A phenylalanine lies in one strand of our target, a fimbrial protein from Enterobacteriaceae, where it offers a binder both backbone hydrogen bonds and an aromatic surface. The starting minibinder, 63 residues long, runs its own strand between this target strand and another, with a helix alongside.

The target: MQSYETLRRIIYGMVMGYTFLSSPLNAANITSTQFTITGVLEAKTCAFNETSSSVTLPEVDTLSLNSSNSIQGSTFFPLSFNCNGGVTSISIKPYGSAVSNGDKTLFLNTNSAKNVGLRLLDKYGNILTPDGQTEVTFNYQGSSDKYTFTAGYAATGSGRVSGGTFQSMVIFTMTYS

The starting binder: QKTTRYLFAGVAAYLDDDGKADPEERRRALRELERSVDEELRAMEAKARSARLRDRDDDDDDD

This is the structural model for those sequences.
């Protein structure tokens, strides 16, 4: 049973091979027009200057976090990059885990401080969220080599902020054109 | 051409309840946290590097 199907497949393949060999040779002379180079003269590339970055936020009093929902301990967080090849537009998008309770626009703190998350702002002060629904897009000007975010604390609103250690991890993705 | 690039960012800090923490304990805890963040960032970088290795054949050029 298996040998019959194997033999039939081999015979069909040989017939198809002969048919294809007899056809393409007559059209080959049009290839001189096909091999004119029309490709991209410049390779567009961008990269962050580092594959990771860290920042330490200043200490803030938990009383200020408990009395206001606004960002506290605002710290500039510049991401440096370089681009070649005529890049004109860059988009940077943050991703991370959201806080479990309260204001889900905050990035999760994985350490012992309670009811506080990371606030991330673009350079205009707009909130960037951990869910991949917000991004920054800007024109590349050749002389600009960084984009500065603002990072800080904010209360989640789900209970009293209490002190401790704070750690939050953010993934930035860049696309360009 | 839609090339995606990644940067892994770590944020470390210490929050003090009403200034009750011993300053030396606070500084020690923050330094240990900063080291832990750096270790995690390096692990993320290594994982990302492994994912890029399968694309190296696409960048070969002929001389």
């Amino acid at each position: 049973m298996q040998s019959y199907e194997t033999l039939r497949r081999i015979i069909y393949g040989m017939v198809m091979g002969y048919t294809f060999l007899s056809s393409p040779l007559n059209a080959a002379n049009i290839t001189s027009t096909q091999f004119t180079i029309t490709g991209v003269l410049e390779a567009k590339t961008c990269a962050f200057n580092e594959t990771s970055s860290s920042v330490t936020l200043p200490e803030v009093d938990t009383l200020s976090l408990n009395s206001s929902n606004s960002i506290q301990g605002s710290t500039f967080f510049p991401l440096s990059f370089n681009c070649n090849g005529g890049v004109t537009s860059i988009s940077i998008k943050p991703y991370g885990s959201a806080v479990s309770n309260g204001d889900k626009t905050l990035f999760l703190n994985t350490n012992s401080a309670k009811n506080v998350g990371l606030r991330l702002l673009d350079k205009y002060g707009n909130i960037l969220t951990p869910d991949g629904q917000t991004e920054v897009t800007f024109n590349y000007q050749g002389s600009s080599d960084k984009y500065t975010f603002t990072a800080g604390y904010a209360a989640t609103g789900s209970g009293r902020v209490s002190g401790g250690t704070f750690q939050s991890m953010v993934i930035f993705t860049m696309t360009y054109s | 051409q839609k090339t995606t690039r990644y940067l892994f960012a770590g944020v470390a800090a210490y929050l003090d309840d009403d200034g009750k923490a011993d300053p030396e304990e606070r500084r020690r805890a923050l330094r240990e946290l900063e080291r832990s963040v750096d270790e995690e960032l390096r692990a993320m970088e290594a994982k990302a590097r492994s994912a890029r290795l399968r694309d190296r054949d696409d960048d070969d050029d002929d001389d």

All structures and binding outcomes here are computed, and none is measured in a laboratory. Each variant is made from the parent sequence, the best design up to that point.

## T3F

What does T3F do in the binder's opening loop? It is predicted to weaken binding. The threonine rests against target Y176, and one might expect a ring to stack there, but the variant cannot be placed reliably, so the cause stays unclear. We keep T3.

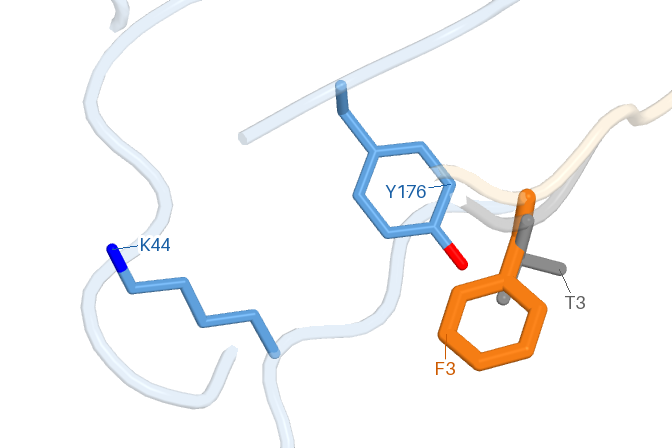
T3F near target K44 and Y176, with the old side chain gray, the new one orange and target residues blue. The close-ups each come from a single predicted structure, whose polar contacts are dashed; the text counts only contacts that most of the models share.

## L7Y

How does L7Y fare in the binder's strand? Predicted affinity is lower. The leucine lies against target F48, S52, L79 and F172, a mostly nonpolar group, while the tyrosine variant has no trustworthy bound structure. Burying a hydroxyl there may be costly. The parent sequence stands.

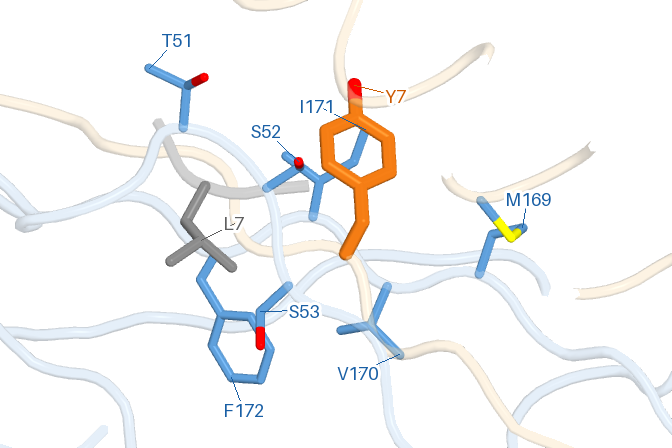
L7Y overlaid on the parent's pose, near target S52, S53 and F172.

## A12V and R26L

What if A12V in the strand accompanies R26L in the helix? The variant is predicted to bind far more weakly. Binder A12 makes backbone hydrogen bonds with target V55 and L57, and binder R26 forms a salt bridge with target E59. Leucine cannot make that bridge, but with the new pose uncertain and neither change tested alone, we cannot divide the blame. Both are dropped.

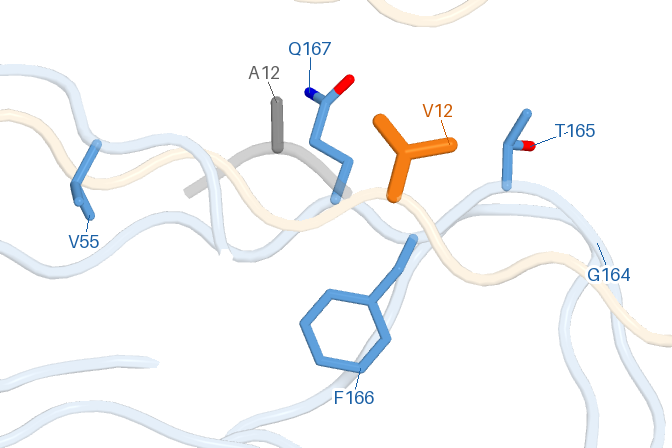
A12V overlaid on the parent's pose, near target V55, T165 and F166.

## E34S

What happens with E34S in the helix? The modelled interface deteriorates. The glutamate hydrogen-bonds to target T56, whereas serine makes no consistent contact with the target, probably because it is too short. E34 stays.

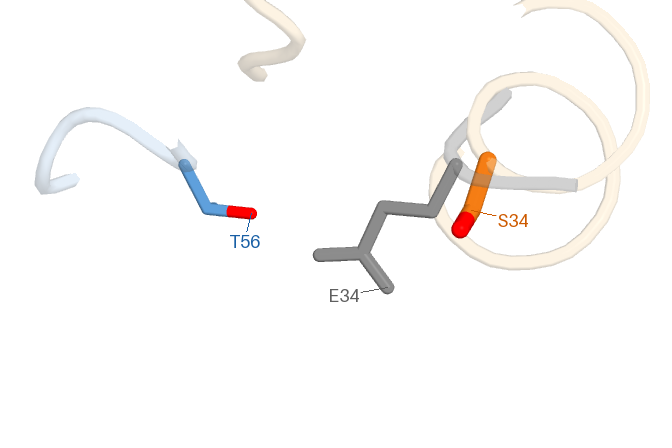
E34S beside target T56.

## G10I and A13F

How does the strand respond to G10I with A13F? Predicted affinity is much lower. Binder G10 pairs its backbone with target S53 and V55, and binder A13 sits against target L57, Y153 and F166. The variant finds no dependable placement, which suggests crowding at either position or both. Neither change is kept.

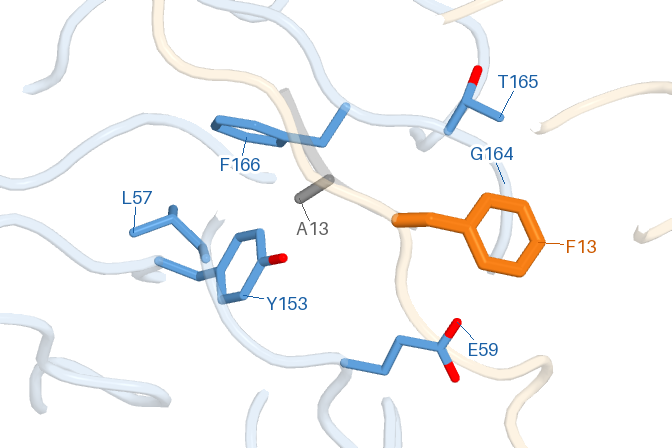
A13F among target L57, Y153 and F166.

## A13Q

And A13Q, on its own? This change is predicted to be harmful. Alanine's methyl group suits the nonpolar surface of target L57, Y153 and F166. Glutamine leaves the binding mode uncertain, perhaps because it is too large, as phenylalanine may also be. We retain A13.

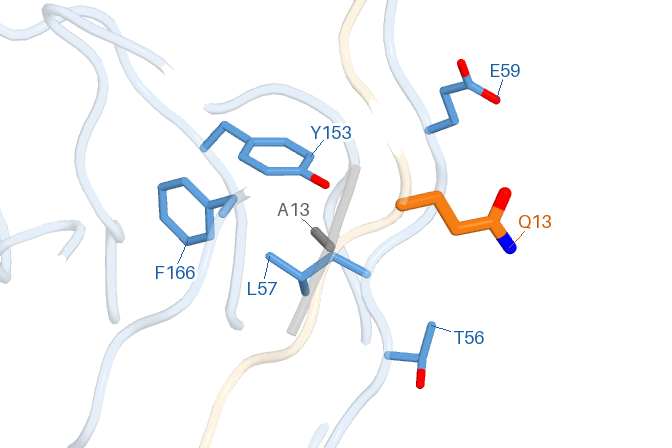
A13Q with target L57, E59, Y153 and F166.

## F8M

What follows from F8M in the strand? The variant is predicted to bind more weakly. Methionine preserves the backbone hydrogen bonds to target T51 and S53 but loses the ring's contact with target I171. Binder R5 also loses its hydrogen bonds to target C46 and M174, and new contacts nearer the binder's N-terminus apparently do not compensate. F8 remains.

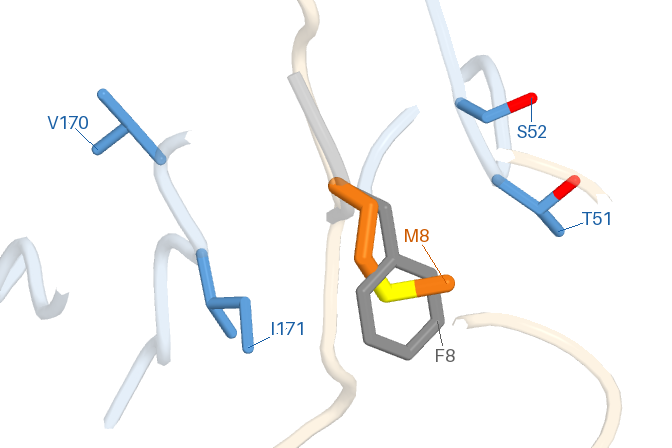
F8M near target T51, S52 and I171.

## G10W

Where does G10W leave us? It is predicted to weaken binding greatly. Glycine pairs with target S53 and V55 without needing room for a side chain. With tryptophan, no convincing complex emerges, plausibly because its bulk obstructs the strand's fit. The parent sequence is unchanged.

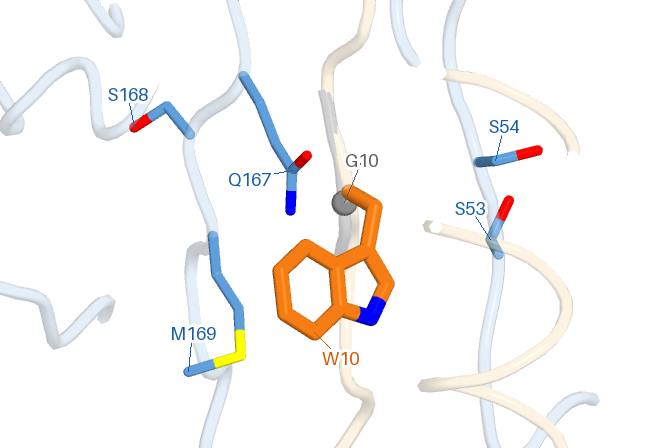
G10W near target S54, Q167 and M169.

## E45K

What does the charge reversal E45K do in the helix? Predicted affinity is lower. Glutamate hydrogen-bonds to target T51 and S52, while lysine merely touches S52, and some strand contacts disappear as well. These target residues seem to prefer a hydrogen-bond acceptor, so we keep E45.

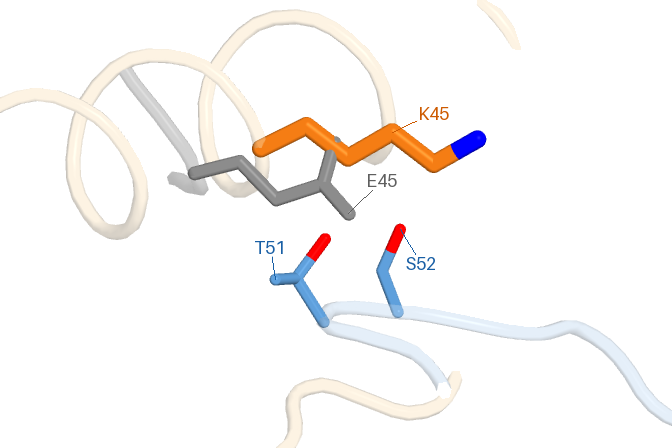
E45K beside target T51 and S52.

## A9L

How does A9L fare in the strand? The variant is predicted to bind more tightly. Alanine already touches target F77, V170 and F172. Leucine keeps these contacts and the backbone pairing, and also reaches target S53, S54 and V55, although binder V11 loses touch with V55. The longer side chain probably fills spare hydrophobic space. A9L enters the parent sequence.

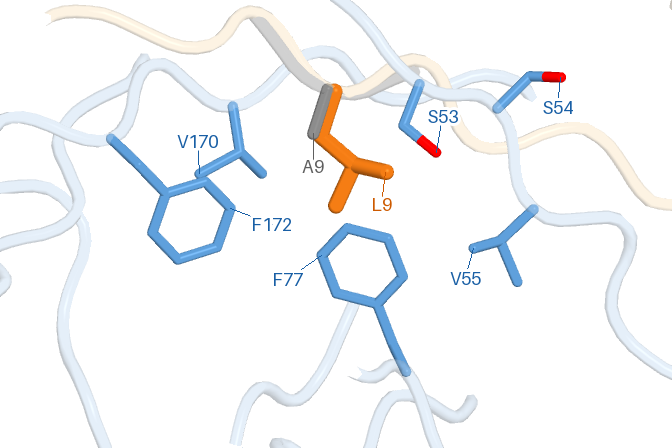
A9L among target V55, F77, V170 and F172.

## L15I

What about L15I, at the strand's end? The modelled interface improves. Isoleucine retains leucine's contacts with target V60, L65, V116 and Y153 and adds G163 and F166. In the adjoining loop, binder D18 gains hydrogen bonds to target T62, while binder D17 loses its bond to target G163. Branching nearer the backbone may fit this pocket better. We carry L15I forward.

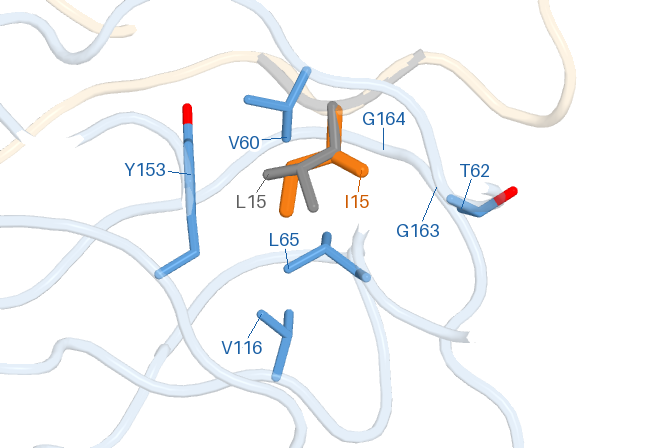
L15I among target V60, L65, V116 and Y153.

## G10H

What comes of G10H? It is predicted to be very harmful. Histidine keeps glycine's backbone pairing, hydrogen-bonds to target Q167 and touches target M169. Yet binder A12 loses its backbone bond to target L57, and binder A13 and L30 lose contact with target F166 and T56, respectively. Making room for a side chain appears to disturb the neighbours by more than the new contacts repay. G10 stays.

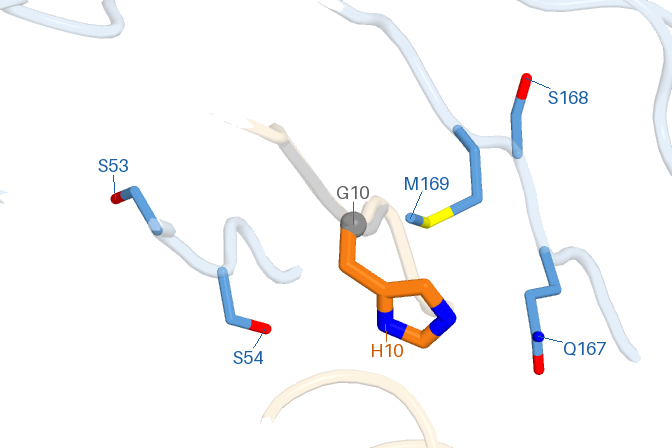
G10H with target S54, Q167 and M169.

## L7F and L33V

What if L7F in the strand comes with L33V in the helix? Together they are predicted to strengthen binding. Phenylalanine keeps leucine's contacts and adds target T51, S53 and F77. Valine keeps target Q167 and adds T165, while binder S36 gains a hydrogen bond to Q167. The contrast with L7Y suggests that the pocket accepts a ring but dislikes a hydroxyl, though neither change can be credited alone. Both join the parent sequence.

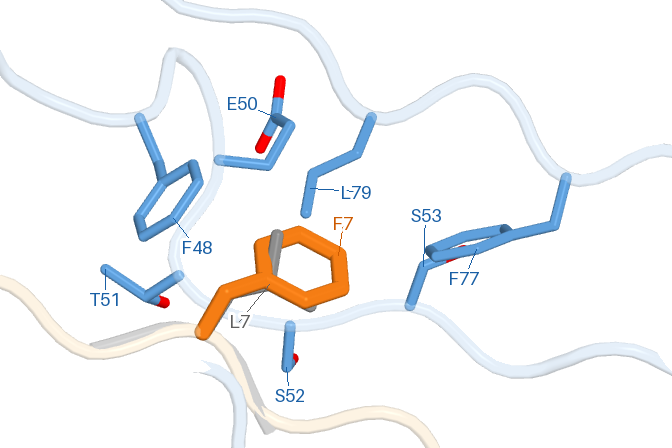
L7F among target F48, S52, F77 and L79.

## Y6K

How does the strand take Y6K? Predicted affinity is about the same. Tyrosine leans on target T173 and lysine on target I171, apparently an even trade. The parent sequence keeps Y6.

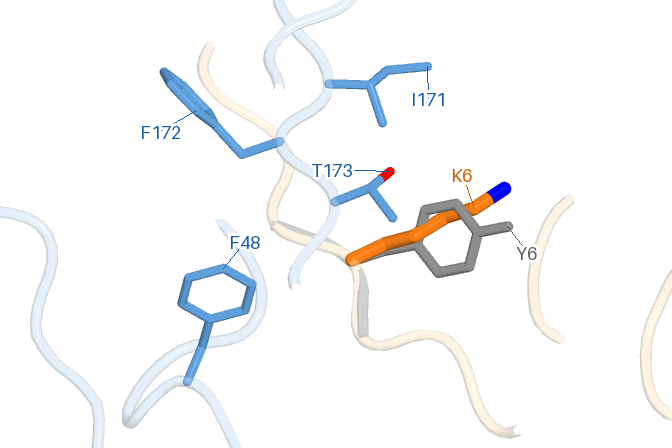
Y6K near target I171 and T173.

## E40K

What does E40K do in the helix? It is predicted to be harmless, with no clear gain. Glutamate touches target M169, while lysine touches target Q167. Neither forms a salt bridge with the target, which may explain why the charge matters little. The change is not adopted.

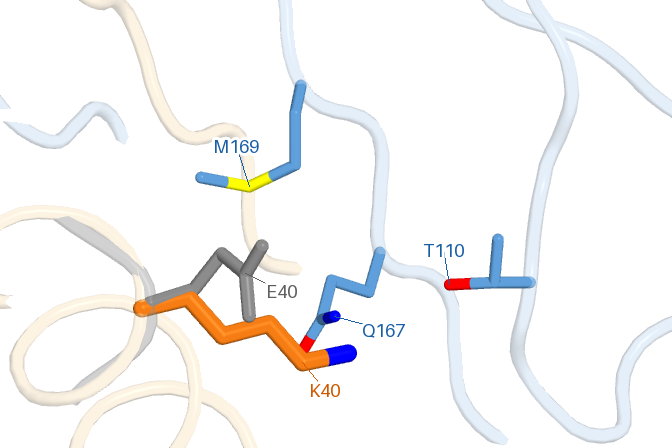
E40K near target Q167 and M169.

## V37T

And V37T, also in the helix? The modelled interface scarcely changes in quality. Valine rests against target Q167, and threonine hydrogen-bonds to it instead. Binder D38 gains a hydrogen bond to target S54, while binder V33 loses contact with Q167, so gains and losses may cancel. We keep V37.

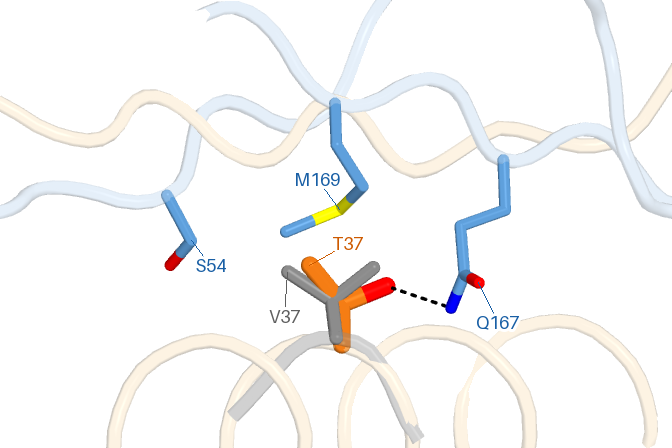
V37T with target S54, Q167 and M169.

## What this target wants

The best design carries L7F, A9L, L15I and L33V, and is predicted to bind far more tightly than the starting binder.

Its sequence: QKTTRYFFLGVAAYIDDDGKADPEERRRALREVERSVDEELRAMEAKARSARLRDRDDDDDDD

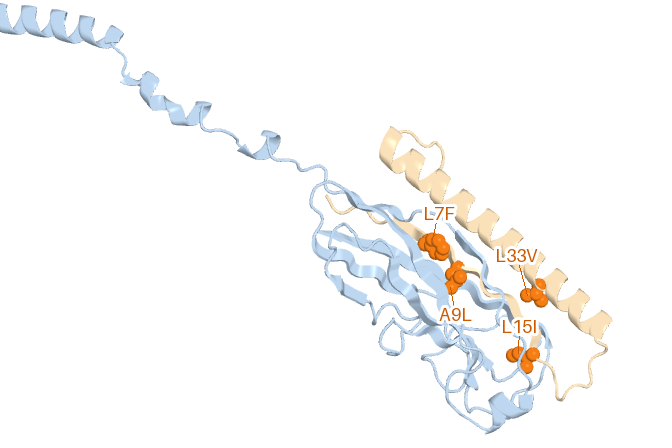
The final complex, with the target pale blue, the binder pale orange and side chains that differ from the start as orange spheres.

The predictions favor a binder strand whose backbone pairs with the target along both edges, and whose alternating side chains match the hydrophobic spaces they face. Binder F7 meets target F48, F77, L79 and F172, and binder L9 meets target V55, F77, V170 and F172. Further along, binder V11 lies against target L57 and L118, the small binder A13 against target Y153 and F166, and binder I15 among target V60, L65 and V116. On the strand's other face, phenylalanine is favored over methionine at position 8, and glycine over every replacement tried at position 10.

In the helix, the predictions favor glutamates at binder positions 34 and 45, able to hydrogen-bond to target T56 and to target T51 and S52, respectively. Binder A12 and the salt-bridging R26 are prudent to keep, though they are only tested together. Binder positions 6, 37 and 40 tolerate the changes tried.

The predictions argue against phenylalanine at binder position 3, tyrosine at 7, enlarging 13, shortening 34 and reversing the charge at 45, and most strongly against bulk at position 10.